Interviewer: The target is a phage gp6-like head-tail connector protein from Pseudomonadota, or possibly one domain of it: MALIDRVKERTGSSLSDTELQAMIDAIIAEIDARFGPTGETTILLGESPDLPRYRHMLRLTRPMDESKPVTIVEIDPGWSGTSTSETVLAADDYRLMHGGRTLQRLWDGTNGHRYWASLVRITYTPIGALAMRDEAVIRLMAIDVGNPGALKSEHAGDYSWTAASGQELSQAREDVFTWLGGVLGAGTMTMA

The starting design is an 81-residue minibinder: GELEKKLLLEYIELNFAGETFDYIDEDGNPATLPFASGSPEEKERLANGLLKLFAKPYIKNEEARDFREDFYEYVDYRLGR

Predicted starting complex, target first:
């Protein structure tokens, strides 16, 4: 069942397919902007300038799907600013930890080195959770389009509600994003 | 002391600058800090909470234990020990 059909079923909207699809596309873009797009991605990670060259752990902003391939390339390991030198790491050069969020450099691997290079390019697939992303779209659509139906009922009985309803709608949307962020493992380090 | 706190903040900047930290402050209150946008006072509060956590004989969270271990290795590196 296509996502737009699921949205129609869950919201009961009378909006045209063109309008619904435009809203769905905007919500997907909003989710992607906040949490990153699905599928394989390439990121470039560098360290802060002028700190000691010590980086034993490399932190991914999105947890890696461990069932998918990863390619890790160390760039300009001498920090010359001019080298195009690249070293493609072997699987024995690093270890994935912390539910796919952390890569630890292993010094006894094929490219034996204790610390990460200052600049690292990683091609990997973050955990997708596609069904949960689709549910977030449906919930956000229900908030954005379903309000005329719910607001119609409340509008008839409470004229003072309008200013508070803007804040309540914004919070309802943020609650969906907070829920989705927890599912996706987004960006939080728990120190307890 | 003050040196350990400075080194902790340097270590975080080097390795975890993009993280949001969920932690327990030195008064025992839950707190959250997106590190990159933190004020100096908020970063100091984070560092104090983390150092108190690291002083405990047991840390339940595996990620926090690994962080602690790697941080003190960084301290040894910086101090030439």
């Amino acid at each position: 069942m296509a996502l737009i059909d699921r949205v129609k079923e869950r919201t009961g909207s009378s909006l045209s397919d063109t309008e619904l699809q435009a809203m769905i596309d905007a919500i997907i873009a909003e989710i992607d902007a906040r949490f990153g797009p699905t599928g394989e991605t390439t990121i470039l990670l560098g360290e802060s300038p002028d700190l000691p060259r010590y980086r034993h752990m490399l932190r991914l902003t999105r947890p890696m799907d461990e069932s998918k391939p990863v390619t890790i390339v160390e760039i300009d390991p001498g920090w010359s600013g001019t080298s195009t030198s690249e070293t493609v790491l072997a699987a024995d050069d690093y270890r994935l930890m912390h539910g796919g969020r952390t890569l630890q450099r292993l010094w006894d691997g094929t490219n034996g080195h204790r610390y990460w290079a200052s600049l690292v390019r990683i091609t990997y697939t973050p955990i997708g959770a596609l069904a949960m992303r689709d549910e977030a779209v449906i919930r956000l659509m229900a908030i954005d389009v379903g309000n005329p139906g719910a607001l119609k009922s409340e509008h008839a009985g409470d004229y003072s509600w309008t200013a508070a309803s803007g804040q309540e709608l914004s919070q309802a949307r943020e609650d969906v994003f907070t829920w989705l962020g927890g599912v996706l493992g987004a960006g939080t380090m728990t120190m307890a | 002391g003050e040196l350990e706190k400075k080194l902790l903040l340097e270590y975080i900047e080097l390795n975890f600058a993009g993280e949001t930290f969920d932690y327990i402050d030195e008064d025992g209150n839950p707190a959250t800090l997106p590190f990159a946008s933190g004020s100096p006072e908020e970063k100091e509060r984070l560092a104090n909470g983390l150092l108190k956590l690291f002083a405990k004989p047991y840390i339940k969270n595996e990620e926090a234990r690994d962080f602690r271990e790697d941080f003190y290795e960084y301290v040894d590196y910086r101090l030439g020990r």

Where do they meet?

Designer: A binder strand pairs with the target's tail, which runs from Gly187 to Ala192. Binder helices cover that tail and the target surface around Leu51, Tyr54, Met57, Arg59 and His98. All structures and binding effects here are computed predictions, not measurements. Each mutant is compared with the parent sequence, meaning the best design so far.

Interviewer: Take D66S. Asp66, in the binder's third helix, hydrogen-bonds to the target's His98 and rests against it.

Designer: Predicted affinity falls. Serine keeps both interactions, so the local contacts don't explain the drop, though aspartate's charge may matter. Elsewhere, binder Leu14 loses target Leu51, and binder Asn61 loses its backbone bond to target Ala192.

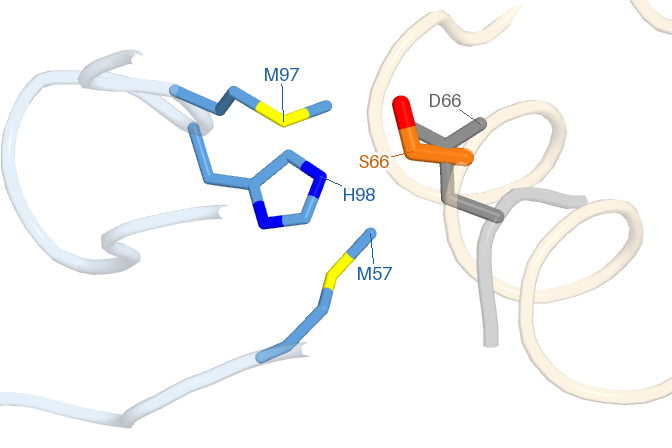
D66S beside target Met57, Met97 and His98, with the old side chain gray, the new one orange and target residues blue. Each close-up shows one of several predicted models, with close polar atoms joined by dashes; the text follows the consensus of the predictions, so the two can differ.

Interviewer: What about Y11E, E13L and E73Y together? In the first helix, Tyr11 has no consistent contact and Glu13 touches target Leu51. Glu73, in the third, grazes target Tyr54, His56 and Arg114.

Designer: Predicted binding is sharply reduced. The mutant has no reliable placement on the target, so there are no new contacts to read and no way to single out a mutation.

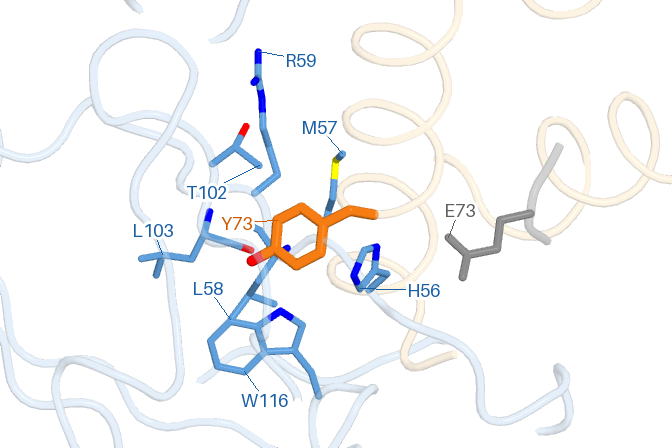
E73Y, overlaid on the parent's pose, with target His56, Met57, Arg59 and nearby residues.

Interviewer: And F21W, D66M and Y74W? Phe21, on the binder strand, lies against target Met189 and Met191. Asp66 bonds to His98, and third-helix Tyr74 meets target Tyr54.

Designer: This is a far poorer predicted binder, and its position is uncertain. Both rings grow and a polar partner for His98 disappears, so crowding or lost hydrogen bonding could contribute.

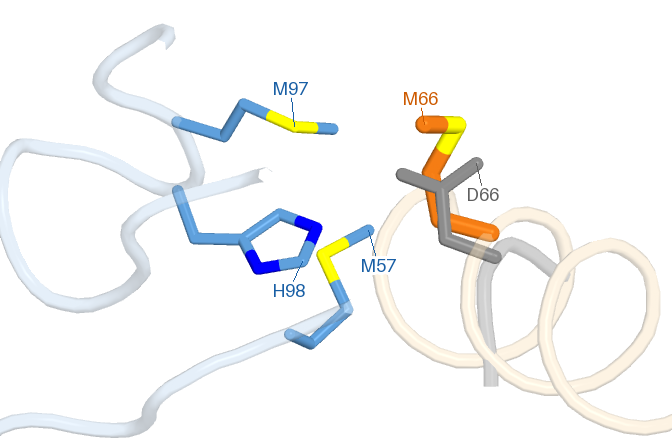
D66M with target Met57, Met97 and His98.

Interviewer: N15R changes a first-helix asparagine that only brushes target Tyr54, Arg55, Met57 and Arg59. What happens?

Designer: Predicted affinity decreases steeply, and no convincing complex emerges. A long, positive side chain near two target arginines probably brings repulsion, crowding or both.

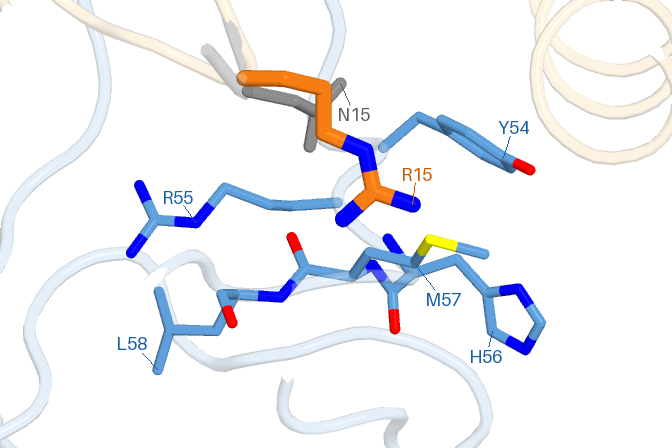
N15R, overlaid on the parent's pose, with target Tyr54 through Leu58.

Interviewer: How about D70E? Asp70, in the third helix, hydrogen-bonds to target His56 and touches both it and Met57.

Designer: Predicted binding is about unchanged. Glutamate keeps the charge and still touches both residues, but the hydrogen bond goes. The extra carbon seems to be accommodated without benefit here, and the parent keeps Asp70.

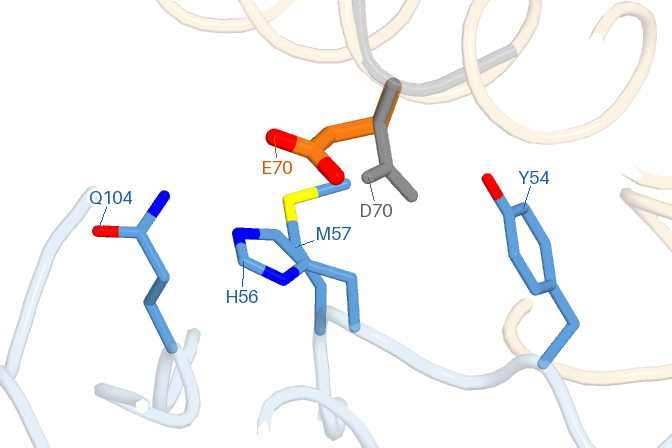
D70E with target Tyr54, His56, Met57 and Gln104.

Interviewer: And I59L, at a binder loop residue that hardly reaches target Ala192?

Designer: Predicted affinity stays about level. Leucine makes no lasting contact, and binder Asn61 trades its backbone bond with Ala192 for a bond to the backbone of target Thr190. A similar hydrophobic residue at the rim probably changes little. The parent stays as it is.

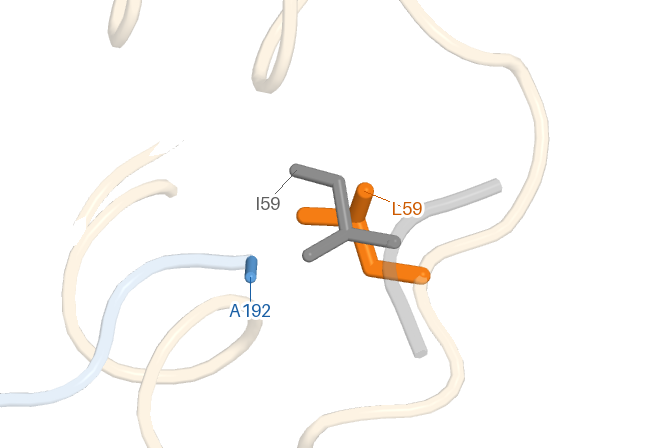
I59L beside target Ala192.

Interviewer: Consider L14M, N61A and D66E. First-helix Leu14 sits against target Glu47, Leu51 and Tyr54. Asn61, in a loop, bonds backbone to backbone with Ala192, and Asp66 bonds to His98.

Designer: Together they are predicted to weaken binding greatly. Met14 keeps Tyr54 but exchanges its other partners for target Pro52, and Ala61 only grazes Ala192. Glu66 touches target Met97 and His98 without the hydrogen bond. A few contacts appear elsewhere, but they apparently cannot offset the combined losses.

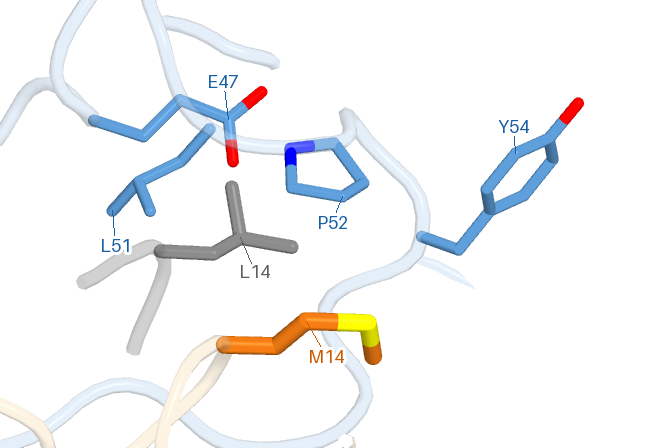
L14M with target Glu47, Leu51, Pro52 and Tyr54.

Interviewer: What of F16W, D22K and D66H? Phe16, in a loop, lies on target Arg59 and Met189. Strand residue Asp22 touches Thr188 and pairs with the backbone of Met189 and Met191, while Asp66 engages His98.

Designer: Predicted affinity falls a long way, with no trustworthy pose. Losing negative charge and adding a lysine may suit this arginine-bearing surface badly, but the larger ring could also contribute.

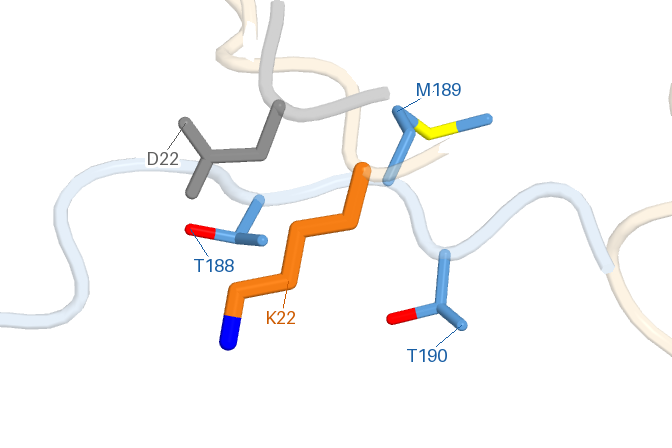
D22K with target Thr188, Met189 and Thr190.

Interviewer: Glu63, in the third helix, forms a salt bridge with target Arg59 and touches His98 and Met189. What does E63Q do?

Designer: It makes a much poorer predicted binder. Glutamine keeps the His98 and Met189 contacts but loses the salt bridge, and Asn61's backbone bond to Ala192 also goes. Since glutamine is nearly the same shape, the missing charge is the likely cause.

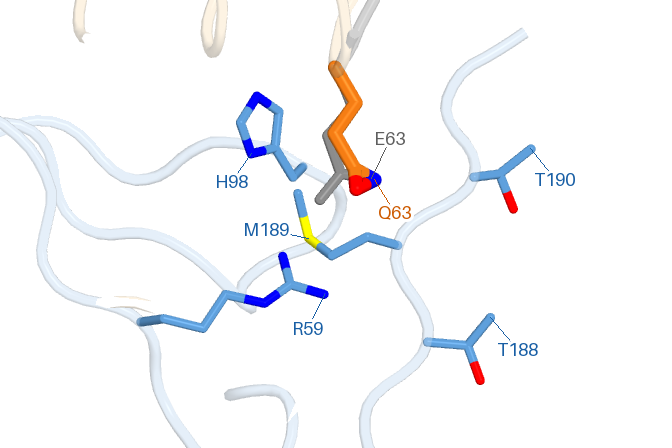
E63Q with target Arg59, His98 and Thr188 through Thr190.

Interviewer: And D22N, at the aspartate that touches Thr188 and pairs with the target's strand?

Designer: Predicted binding is essentially unchanged. Asparagine loses Thr188 but keeps the backbone bonds to Met189 and Met191, while binder Glu10 picks up target Pro52. Strand pairing uses main-chain atoms, which may be why this charge is dispensable. The mutation is not adopted at this point.

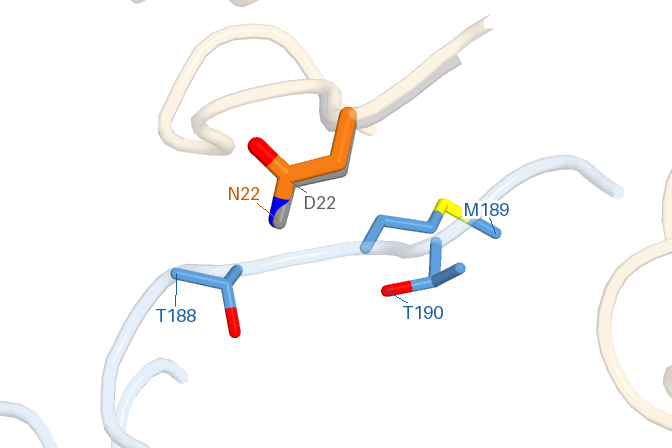
D22N with target Thr188, Met189 and Thr190.

Interviewer: Take Y11G, L14M and E19M. Tyr11 has no regular partner, Leu14 meets Glu47, Leu51 and Tyr54, and loop residue Glu19 forms salt bridges with target Arg59 and Arg101.

Designer: Predicted affinity decreases drastically, and the binder cannot be placed with confidence. Methionine cannot replace those salt bridges, and glycine tends to destabilize helices. Either is plausible, but the effects aren't separated.

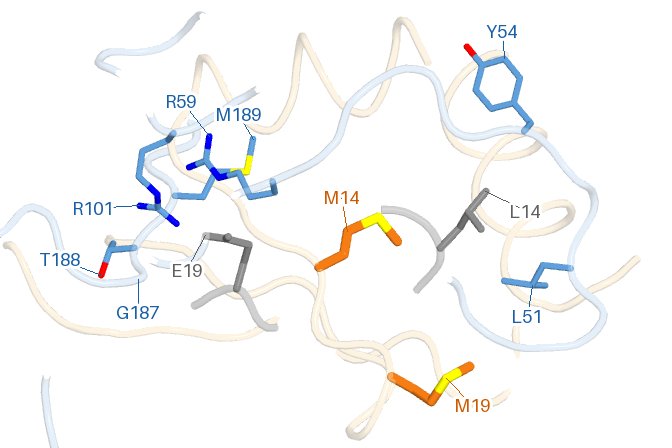
E19M and L14M, overlaid on the parent's pose, with target Leu51, Tyr54, Arg59, Arg101 and Gly187 through Met189.

Interviewer: What about E63Y, replacing the glutamate that pairs with Arg59 and touches His98 and Met189?

Designer: Predicted binding is reduced. Tyrosine keeps the latter contacts and adds Met191, but the salt bridge is gone, as are binder backbone bonds to Gly187 and Ala192. The ring's extra packing may explain why it costs less than glutamine. Both results suggest that this position needs its negative charge.

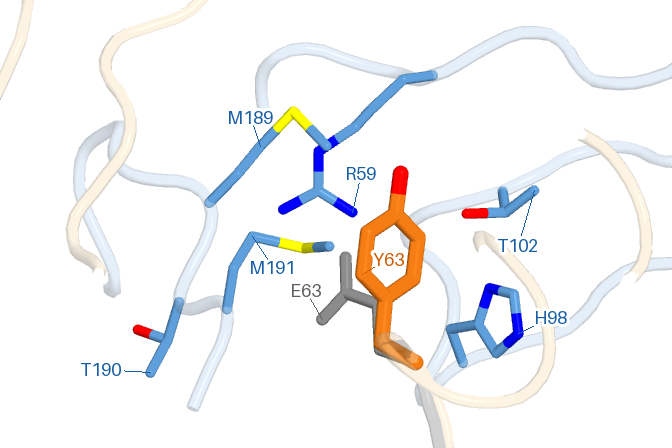
E63Y with target Arg59, His98, Thr102 and Met189 through Met191.

Interviewer: F21W, L50V and A64G all surround target Met191. Phe21 touches it from the strand, along with Met189, Leu50 from the second helix and Ala64 from the third. How do they fare?

Designer: The mutant is a far poorer predicted binder. Trp21 and Val50 keep their partners, but Gly64 scarcely reaches Met191, and binder Asp66 no longer packs against His98. Enlarging one wall of the methionine's pocket while shrinking others probably spoils the fit.

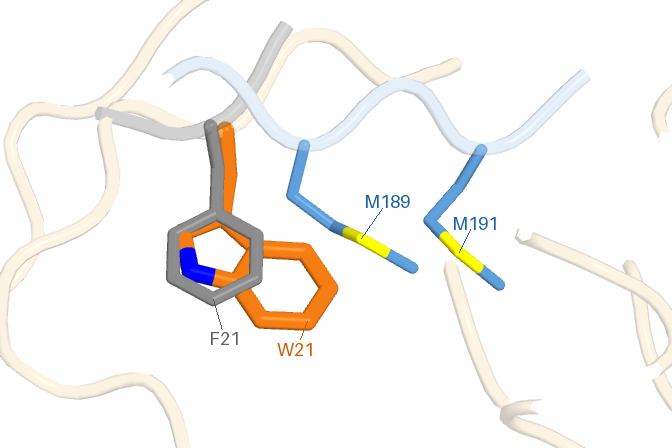
F21W with target Met189 and Met191.

Interviewer: And L14V, N15D and T20L? Leu14 contacts Glu47, Leu51 and Tyr54, Asn15 brushes the patch around Arg55, and strand residue Thr20 pairs with the backbone of Gly187 and Met189.

Designer: This set is predicted to weaken binding. Val14 retains only a glancing contact with Glu47, Asp15 settles against Arg55, and Leu20 preserves the pairing. Lost packing from the shorter valine is a reasonable suspect, though it isn't isolated.

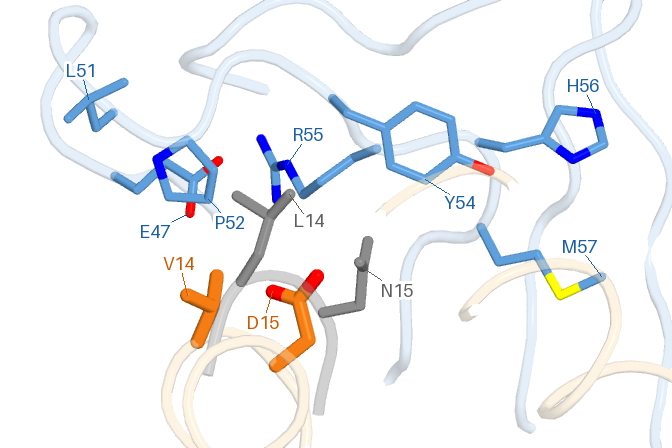
L14V and N15D with target Glu47, Leu51, Pro52 and Tyr54 through Met57.

Interviewer: What about D22N, I59L and F67H? Asp22 pairs with the target's strand, Ile59 grazes Ala192, and third-helix Phe67 lies against Met189 and Met191.

Designer: Predicted affinity rises, and this mutant becomes the parent sequence. Asn22 keeps the pairing and touches Thr190 instead of Thr188, while Leu59 has no steady partner. His67 keeps Met191 and exchanges Met189 for target His98. A smaller, polar ring may suit this boundary between methionines and polar residues. The other mutations were neutral individually, which points toward F67H, but it is never tested alone and they may cooperate.

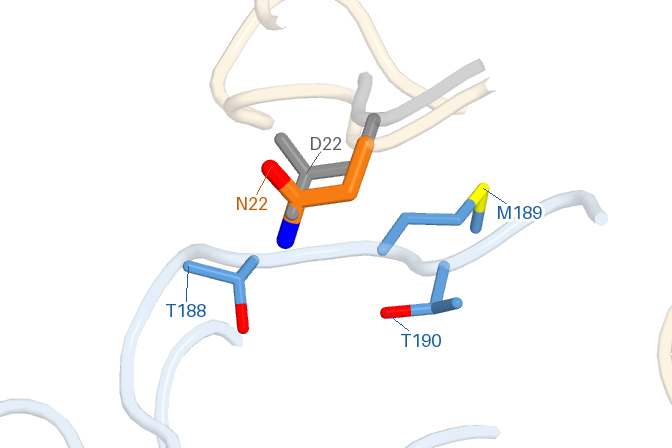
D22N, from the combined mutant, with target Thr188, Met189 and Thr190.

Interviewer: On that parent, consider F21M, A64R and D66V. Phe21 touches Met189 and Met191, Ala64 touches Met191, and Asp66 bonds to His98 while also meeting Met97.

Designer: Predicted binding is severely reduced, and no dependable pose remains. Arginine may be too large for alanine's spot, valine cannot offer a side-chain hydrogen bond, and the strand loses an aromatic ring. Their shares are unknown.

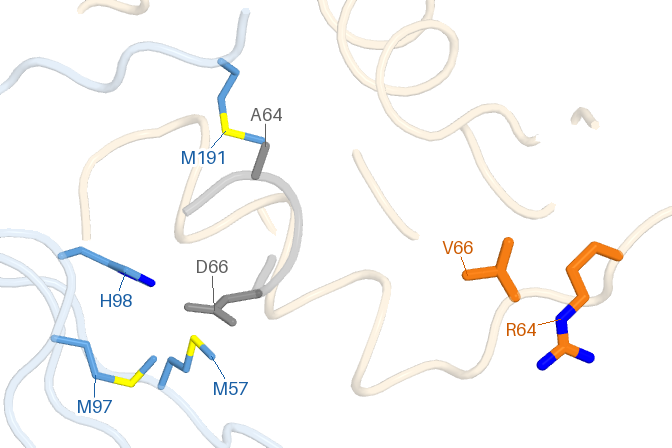
D66V and A64R, overlaid on the parent's pose, with target Met57, Met97, His98 and Met191.

Interviewer: And D70E on this parent, where Asp70 still bonds to His56 and touches it and Met57?

Designer: Predicted affinity increases, and the mutation is kept. Glu70 now hydrogen-bonds to the backbone of His56 and Met57 and lies against Tyr54, Arg55 and Met57. Binder Asn15 gains hydrogen bonds to Tyr54 and Arg55, and Tyr11 meets Tyr54, although binder Glu73 loses a salt bridge with target Arg114. The same mutation was neutral earlier, so its longer reach seems useful only in the altered surroundings, perhaps because His67 sits one helical turn away.

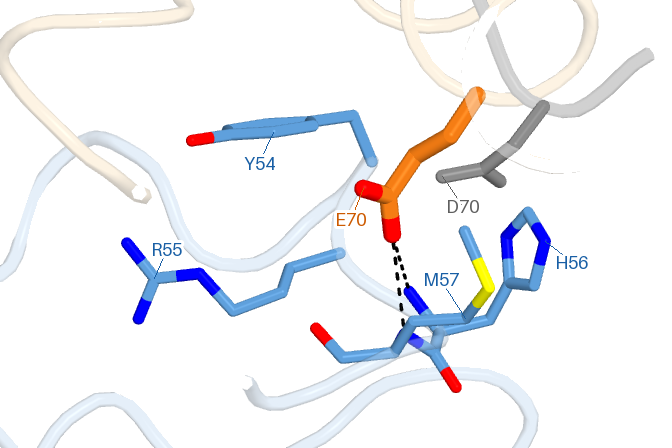
D70E with target Tyr54, Arg55, His56 and Met57.

Interviewer: Which design is best overall?

Designer: The one carrying D22N, I59L, F67H and D70E. It is a far better predicted binder than the starting design, with a confidently modelled interface. Its sequence is: GELEKKLLLEYIELNFAGETFNYIDEDGNPATLPFASGSPEEKERLANGLLKLFAKPYLKNEEARDHREEFYEYVDYRLGR

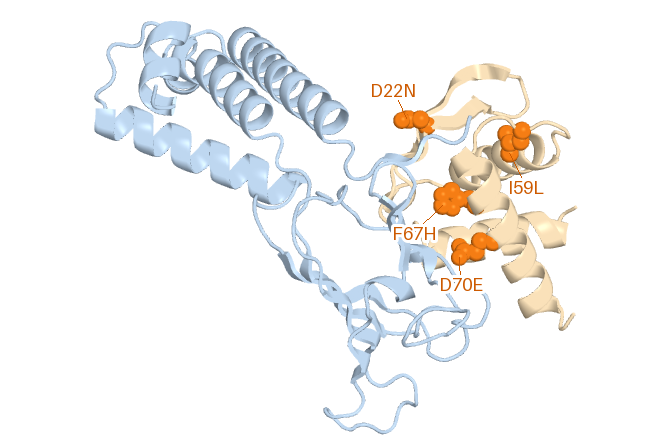
The final complex, with the target pale blue, the binder pale orange and side chains that differ from the start as orange spheres.

Interviewer: What does this target want from a binder?

Designer: The predictions favor a strand whose positions 20 and 22 pair with the backbone of the target's tail, with some freedom in their side chains. Target Met191 is enclosed by binder Phe21, Leu50, Leu53, Phe54, Ala64 and His67, while Phe16 covers Met189. That close, mostly hydrophobic fit looks worth preserving, though mutations there came only in groups.

They also favor acidic residues facing target Arg59 and Arg101. The case is clearest for binder Glu63 and suggestive for Glu19. Position 66 does best with aspartate beside target His98. Alongside Asn22, Leu59 and His67, position 70 prefers a glutamate that reaches the backbone of target His56 and Met57. Binder Leu14, Tyr74 and Tyr77 supply packing around target Leu51 and Tyr54.

The predictions argue against neutralizing Glu63, shortening Asp66 to serine or putting arginine at position 15, where a small polar residue fits. More tentatively, they discourage resizing the residues around Met191 toward extremes such as tryptophan, arginine or glycine.